# A nanobody against a GntR family repressor, swap by swap

The surface covered by this nanobody was made mostly of helices and their adjoining loops, with charged side chains beside proline and aromatic rings. It belonged to a GntR family regulator from Bacillaceae, the transcriptional repressor for the pyruvate dehydrogenase complex. All structures and binding effects described here were computed, not measured.

Target: MHSHTVNNNSRAIKRKSLSQIVADELRKRIWTGELTFGERLLEADLSSELDISRSSLREAMQTLEYEGLVVNKARKGTFVYNFTKHDMKEINELRYLIEIPALIKTVSHITDHDIEYLKQLLDDMTRLLEEENWYKLFNLDMTFHLTLVNLCGNSRIIKTYKVIQTQIRTFLSQLEPFYAQNKTMFTQEHSMLLDAFKARDEEAVERLAKAHIKQVAVSLDFLESF

Starting nanobody: QVQLQESGGGLVQAGGSLRLSCAVSGITFSPRRMYWYRQAPGKQRELVAIINFNGKTIYADSAKGRFTISRDNTKNTVYLQMDNLKPEDTAVYYCNAIYRGERYWGQGTQVTVSS

Modelled complex:
């Protein structure tokens, strides 16, 4: 349940445009690896496959281009952006510089209610991991981290983190092969971090968050052939 | 209806080889990403190998250097060549594909490696 329908007639506000639905579908395919980095998107084939007009498809692609997931190369067509390992290392470094200080600040602001919500997210993530629903799992993983960053009390940090989240989410999509063979590690990393917040142990939060982000960088070596 | 069917499993001596196949039916185009997973008794299912439509591959650490994933898009079939098999490779092997944004699983094929 990701949409919030507030005080309005449900159909008019809940309805995504056709281009938004198509953008969501293409984004899902990029994040599941069905569309690979650097791959050319053939508009005629996609329009036929998705049974939609060319104008709706082009509108969806404009949204994805704005988000940095596709690029239009003049006279060559539209491509999934070619995220390199170098791009992913830079994104991870930026995440480290923003997220670690935010999480440390969150220790003094986090409430028992917040911890209960995070526990529920972790339970849901565990269920999705057992179902091998990686797409939804990584969506919830981003929600878990964003929830913690949102509590840091610095609106500039929060805004900056939100800007890079699409890039972080795209990067996480590449870690499915690693976590598919290391499922226990995934749940342990998040459980230990949550326990440190529950204990309000700032030193443990810093140590565990650093280890978690460092482990992501190590996992990039697993992806060298993709 | 999309269906995946594994074959090629069986009993083999340690050090031996097997080639698994997975045929995909009920599709109008080849799946873009295909996988092999395995599950040993009492253990969680784990990734073995991935192959994309463009031929790029990823291997789990336990499979690197011994297993080779390949695909034949004209037959809509993915293969897993397993060499130098060890008793710890004993498991049910499953193929898996993403097709039109959804994940589909085969029923699995048993591989048993005796010492």
């Amino acid at each position: 349940m990701h949409s919030h329908t507030v005080n309005n007639n449900s159909r008019a506000i809940k309805r995504k445009s056709l281009s938004q639905i198509v953008a969501d579908e293409l984004r899902k395919r990029i994040w599941t690896g069905e569309l690979t980095f650097g791959e050319r998107l053939l508009e005629a084939d996609l329009s036929s496959e998705l049974d939609i007009s060319r104008s709706s498809l082009r509108e969806a692609m404009q949204t994805l281009e704005y988000e940095g997931l596709v690029v239009n190369k003049a006279r060559k067509g539209t491509f999934v952006y070619n995220f390199t390992k170098h791009d992913m290392k830079e994104i991870n470094e930026l995440r480290y510089l923003i997220e670690i200080p935010a999480l440390i600040k969150t220790v003094s602001h986090i409430t028992d209610h917040d911890i209960e919500y995070l526990k529920q997210l972790l339970d849901d993530m565990t269920r999705l991991l057992e179902e091998e629903n990686w797409y939804k799992l990584f969506n919830l993983d981003m929600t878990f981290h964003l929830t913690l960053v949102n509590l840091c009390g610095n609106s500039r940090i929060i805004k900056t983190y939100k800007v890079i989240q699409t890039q972080i989410r795209t990067f996480l999509s590449q870690l499915e092969p690693f976590y598919a063979q290391n499922k226990t590690m995934f749940t342990q990393e998040h459980s230990m971090l949550l326990d440190a917040f529950k204990a309000r142990d700032e030193e443990a939060v810093e140590r565990l968050a650093k280890a978690h982000i460092k482990q992501v960088a190590v996992s990039l070596d697993f992806l060298e052939s993709f | 209806q999309v269906q995946l069917q594994e074959s090629g499993g069986g009993l083999v001596q340690a050090g031996g080889s097997l080639r698994l196949s997975c045929a995909v039916s009920g599709i109008t185009f080849s799946p873009r990403r295909m996988y092999w997973y395995r599950q040993a008794p009492g253990k969680q299912r784990e990734l073995v190998a991935i192959i994309n439509f463009n031929g790029k591959t990823i291997y789990a650490d336990s499979a690197k250097g011994r297993f080779t994933i390949s695909r034949d898009n004209t037959k809509n079939t993915v293969y897993l060549q397993m060499d130098n098999l060890k008793p710890e490779d004993t498991a049910v092997y499953y193929c898996n594909a993403i097709y039109r944004g959804e994940r589909y699983w085969g029923q699995g094929t048993q591989v048993t490696v005796s010492s």

Numbering ran sequentially along each chain, without an antibody scheme. Each variant was built from and compared with the incumbent, the best design up to that point.

## 1. Isoleucine in place of Asn52

With isoleucine in place of Asn52 in the binder's CDR2, the variant ranked far lower, and the starting design stayed. The asparagine had rested against target Phe226, whereas the variant could not be placed reliably on the target. A hydrocarbon might have seemed a natural neighbour for that ring, but isoleucine's branched shape may have fitted poorly.

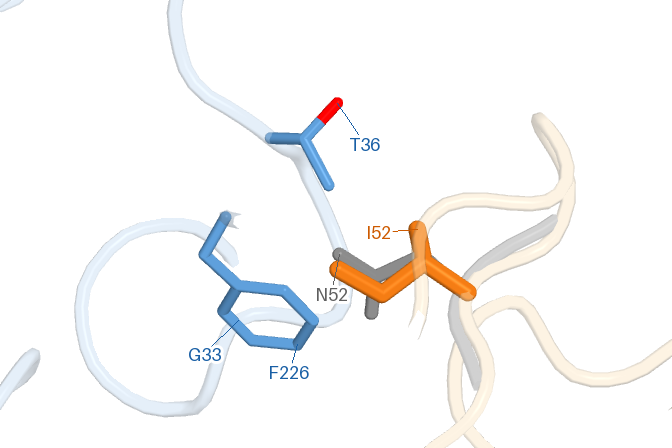
Isoleucine (orange) in place of binder Asn52 (gray), overlaid on the earlier pose, with target Gly33, Thr36 and Phe226 in blue. Throughout, dashed lines are the polar contacts of just the one model drawn; the text follows the consensus of the predictions, so the two can differ.

## 2. Tyrosine in place of Arg103

Predicted affinity increased with tyrosine in place of Arg103 in CDR3, and this variant became the incumbent. The arginine had formed a salt bridge with target Glu176. Tyrosine instead lay against target Asn133 and hydrogen-bonded to the backbone of target Tyr135. A rigid ring with a polar tip apparently suited this site better than a flexible charge, even though binder Lys56 lost contact with target Phe226.

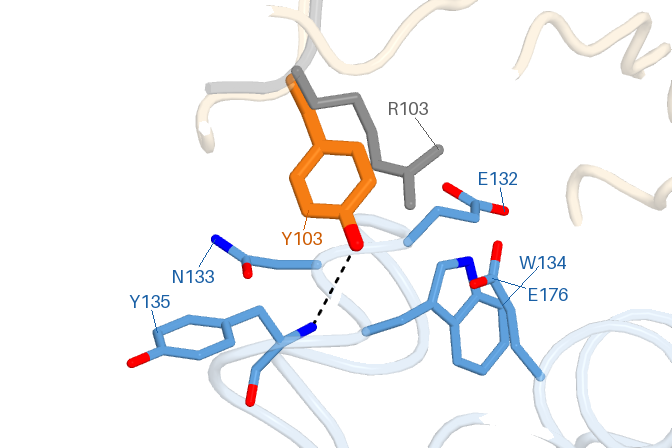
Tyrosine in place of binder Arg103, with target Asn133, Tyr135 and Glu176.

## 3. Phenylalanine in place of Ile98

Phenylalanine in place of Ile98 in CDR3 was disfavored by the calculation and dropped. Isoleucine had touched target Thr32 and Glu34; the ring kept Thr32 but exchanged Glu34 for target Tyr135. Some packing appeared elsewhere, but binder Arg32 lost its salt bridge to target Glu39, and binder Gly101 its backbone hydrogen bond to target Lys28. The extra bulk may have displaced these polar pairings.

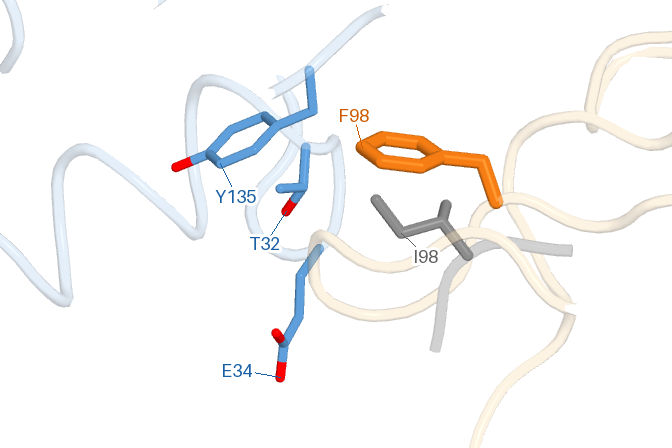
Phenylalanine in place of binder Ile98, with target Thr32, Glu34 and Tyr135.

## 4. Threonine in place of Ile98

Threonine in place of Ile98 ranked lower, so isoleucine remained. The smaller, more polar side chain still reached target Thr32 but no longer target Glu34, which binder Phe29 now touched. This modest rearrangement did not clearly explain the decline.

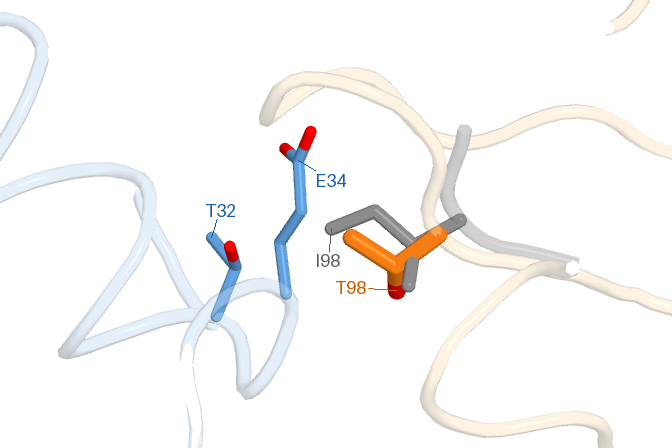
Threonine in place of binder Ile98, with target Thr32 and Glu34.

## 5. Glutamate in place of Arg33

Glutamate in place of Arg33 in CDR1 sharply decreased predicted affinity and was discarded. In the incumbent, this arginine formed a salt bridge with target Glu176. The variant had no dependable binding geometry, plausibly because reversing the charge set one carboxylate against another.

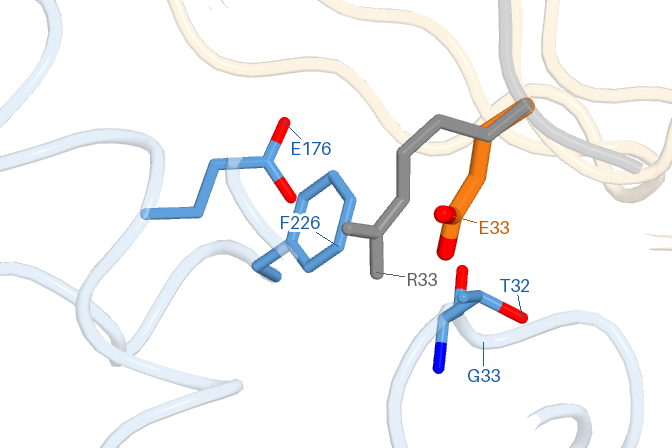
Glutamate in place of binder Arg33, overlaid on the earlier pose, with target Glu176 and Phe226.

## 6. Aspartate in place of Glu102

Aspartate in place of Glu102 in CDR3 left the ranking about level, and the incumbent stood. Although shorter by a methylene group, aspartate preserved the salt bridge to target Lys28, suggesting that either acid could reach. Binder Ile58 lost contact with target Phe226 at no evident cost.

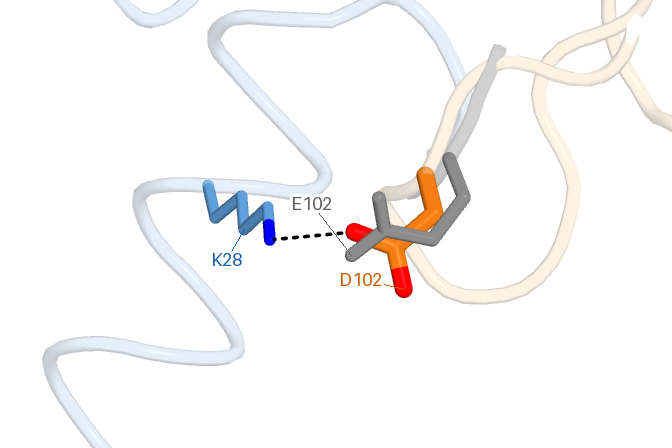
Aspartate in place of binder Glu102, with target Lys28.

## 7. Leucine in place of Gly101

With leucine in place of Gly101 in CDR3, the design ranked lower and was set aside. Glycine's backbone had hydrogen-bonded to target Lys28 and Glu34. Leucine merely leaned on Lys28, whose salbridge partner, binder Glu102, also let go. Glycine permits backbone angles that other residues resist, and the loop may have relied on that freedom.

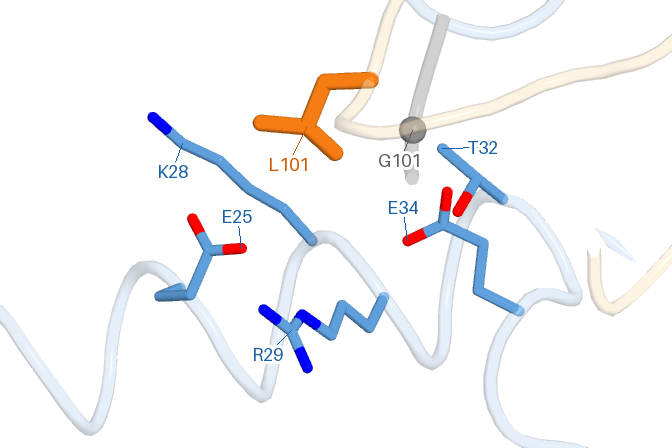
Leucine in place of binder Gly101, with target Lys28, Arg29 and Glu34.

## 8. Leucine in place of Arg32

Leucine in place of Arg32 in CDR1 was strongly disfavored by the calculation, and arginine was retained. It had lain along target Glu34 and formed a salt bridge with target Glu39. No convincing complex emerged with leucine, probably because a shorter, nonpolar side chain offered this polar loop neither charge nor hydrogen bonds.

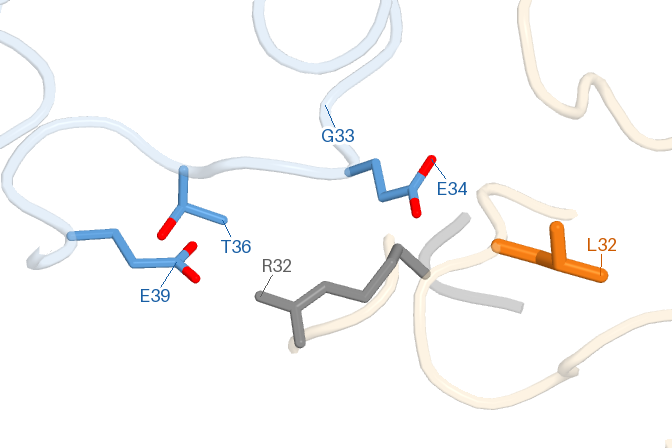
Leucine in place of binder Arg32, with target Glu34 and Glu39.

## 9. Histidine in place of Arg100

Histidine in place of Arg100 in CDR3 left predicted affinity essentially unchanged and was not adopted. Both residues hydrogen-bonded to target Glu34 through their own backbone. That contact did not involve the binder's side chain, which likely explained the tolerance.

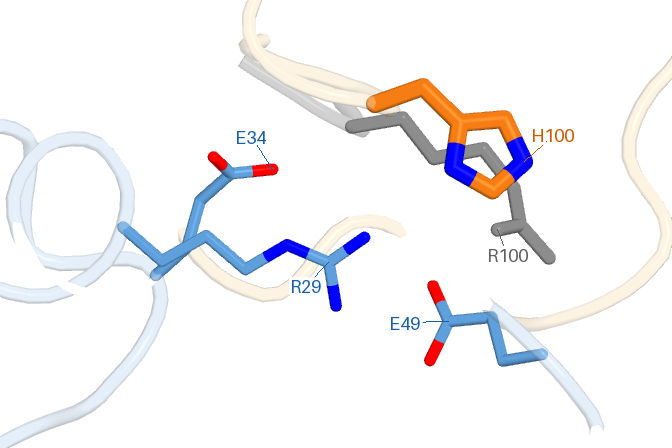
Histidine in place of binder Arg100, with target Arg29, Glu34 and Glu49.

## 10. Histidine in place of Tyr103

The variant with histidine in place of Tyr103 ranked far lower, so tyrosine stayed. Histidine still met target Asn133 but lacked the hydrogen bond to the backbone of target Tyr135, perhaps because it could not reach as far as tyrosine's hydroxyl. The disturbance extended along CDR3, where binder Gly101 and Glu102 both lost their polar contacts with target Lys28.

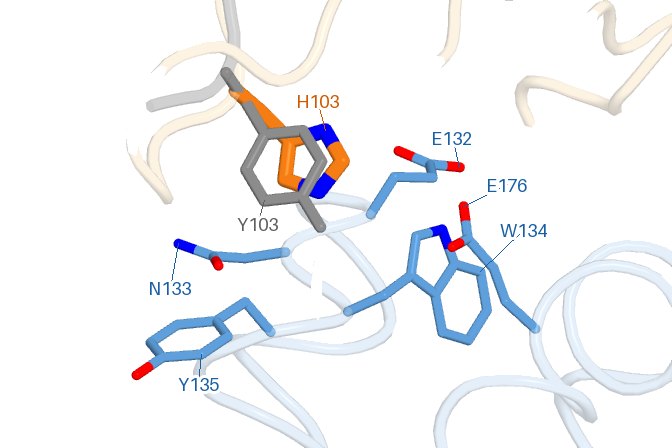
Histidine in place of binder Tyr103, with target Asn133, Trp134 and Tyr135.

## 11. Tyrosine in place of Arg33

Tyrosine in place of Arg33 was favored by the calculation, giving a new incumbent. The salt bridge to target Glu176 gave way to packing against target Glu176, Pro177 and Phe226, plus a hydrogen bond to the backbone of target Ser173. Aromatic rings sit well against proline and phenylalanine, which may have more than repaid the lost ion pair.

The binder also shifted on the target. Its Arg32 left target Glu34 and Glu39 and gained a hydrogen bond to the backbone of target Ile30, while its Ile98 came against target Tyr135.

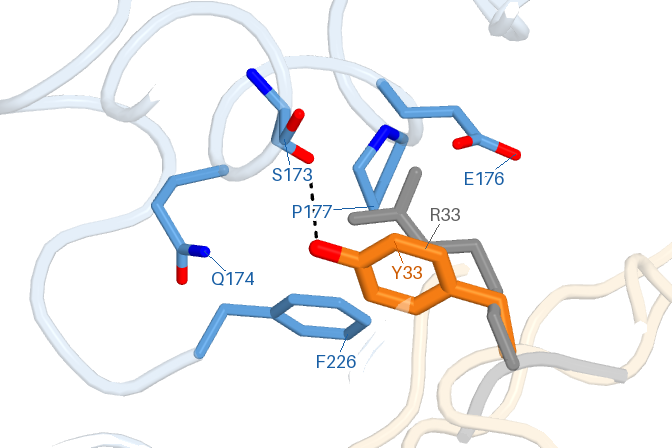
Tyrosine in place of binder Arg33, with the old binder overlaid on the new pose beside target Ser173, Glu176, Pro177 and Phe226.

## 12. Swaps at positions 32, 33 and 50

Leucine in place of Arg32, arginine in place of Tyr33 and asparagine in place of Ile50 together decreased predicted affinity steeply, and none was kept. In the incumbent, binder Arg32 had hydrogen-bonded to the backbone of target Ile30 and Trp31, while binder Tyr33 and Ile50, the latter in CDR2, both covered target Pro177. The variant found no trustworthy placement. Earlier results cast suspicion on the CDR1 swaps, but the share due to position 50 could not be separated.

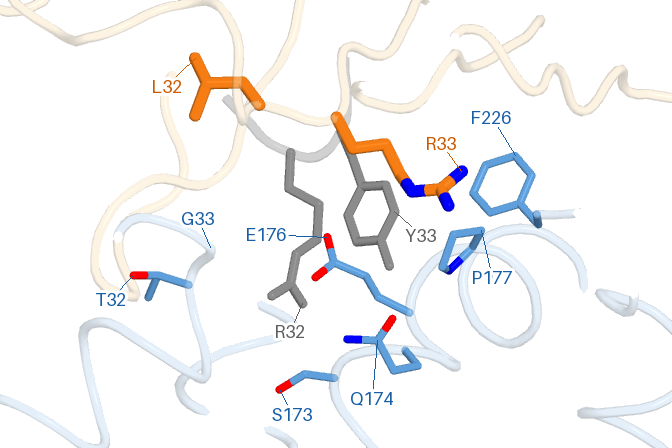
Arginine in place of binder Tyr33 and leucine in place of binder Arg32, overlaid on the earlier pose, with target Thr32, Glu176, Pro177 and Phe226.

## 13. Phenylalanine in place of Tyr35

Phenylalanine in place of Tyr35 in CDR1 ranked far lower, leaving the incumbent intact. Tyrosine had both touched and hydrogen-bonded to target Glu176; without its hydroxyl, the modelled complex became uncertain. Since the swap removed nothing else, that hydrogen bond was probably an important anchor.

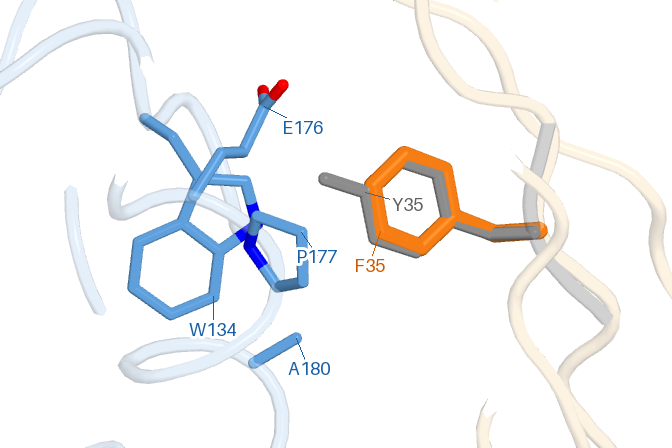
Phenylalanine in place of binder Tyr35, with target Trp134, Glu176 and Pro177.

## 14. Swaps at positions 29, 52 and 56

Asparagine in place of Phe29, leucine in place of Asn52 and histidine in place of Lys56 were, as a set, heavily disfavored by the calculation and dropped. In CDR1, position 29 lost its contact with target Glu34. In CDR2, positions 52 and 56 both left target Phe226, and the leucine only grazed target Pro177. Binder Arg100 also came close to the like-charged target Arg29. Lost packing and repulsion could both have contributed, and no single swap could be blamed.

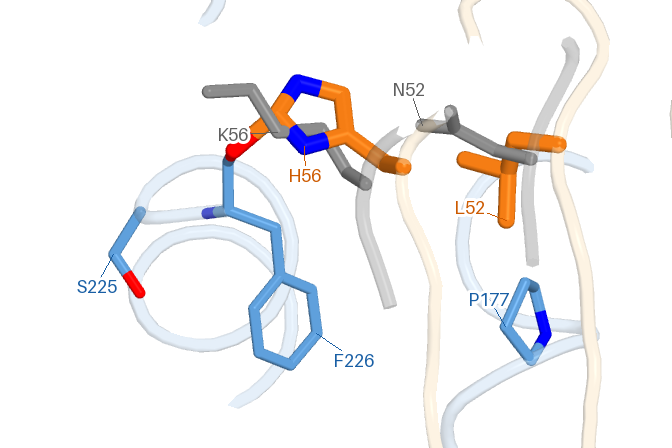
Histidine in place of binder Lys56 and leucine in place of binder Asn52, with target Pro177, Ser225 and Phe226.

## 15. Swaps at positions 28, 58 and 98

With serine in place of Thr28, leucine in place of Ile58 and glycine in place of Ile98, predicted affinity increased greatly, and all three entered the incumbent. In CDR2, isoleucine had touched target Gln181 and Phe226; leucine kept these and added target Pro177 and Phe222. Binder position 28 had no persistent contact before or after, and glycine gave up the contact with target Tyr135. Binder Tyr33 gained a hydrogen bond to the backbone of target Gln174.

Broader hydrophobic packing by leucine was one plausible cause, and extra freedom in CDR3 from glycine another. No variant isolated either effect.

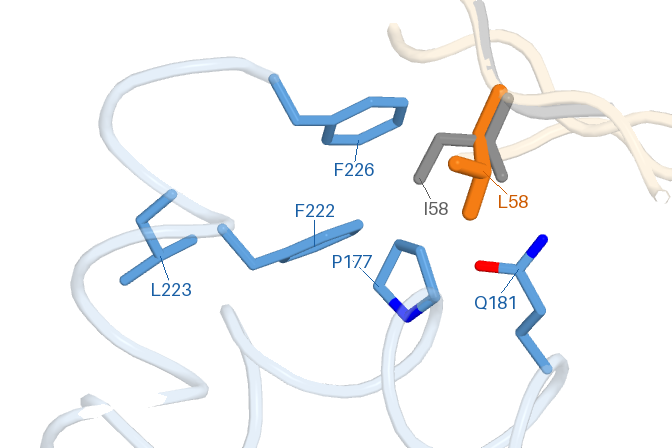
Leucine in place of binder Ile58, with target Pro177, Gln181, Phe222 and Phe226.

## 16. Leucine in place of Lys56

Leucine in place of Lys56 in CDR2 ranked lower and was not carried forward. Lysine had rested on target Phe226, whereas leucine only brushed that ring and target Ser225. Binder Arg32 also lost its hydrogen bond to the backbone of target Trp31. Lysine's long, flexible chain may have reached the ring more easily.

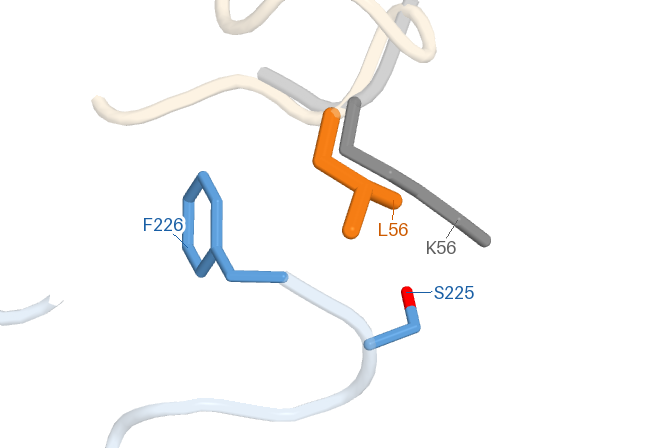
Leucine in place of binder Lys56, with target Ser225 and Phe226.

## The resulting design and the target's preferences

Variant 15 was the overall best and ranked far higher than the start, with a confidently predicted interface. It differed from the starting nanobody in carrying Ser28, Tyr33, Leu58, Gly98 and Tyr103.

Final nanobody: QVQLQESGGGLVQAGGSLRLSCAVSGISFSPRYMYWYRQAPGKQRELVAIINFNGKTLYADSAKGRFTISRDNTKNTVYLQMDNLKPEDTAVYYCNAGYRGEYYWGQGTQVTVSS

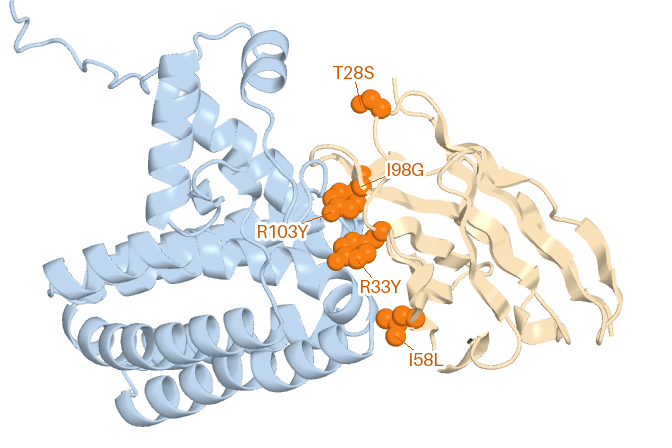
The whole final complex, with the target pale blue, the binder pale orange and side chains that differ from the start as orange spheres.

The predictions favored tyrosines at binder positions 33, 35 and 103, gathered around target Glu176, each combining ring packing with hydrogen bonding. They also favored keeping binder Arg32, a long hydrogen-bond donor that reached the target's backbone. The target's hydrophobic patch of Pro177, Phe222 and Phe226 was covered by binder Tyr33, Ile50, Asn52, Lys56 and Leu58, although Leu58 was favored only in combination with Ser28 and Gly98. Histidine at binder position 100 and aspartate at 102 were tolerated when tried.

According to the calculation, the changes to avoid in the binder were an acid at 33, loss of the tyrosine hydroxyl at 35 or 103, and leucine at 32 or 101. Even beside target Phe226, the predictions preferred the binder's polar Asn52 and Lys56 to the branched hydrophobic side chains tried there.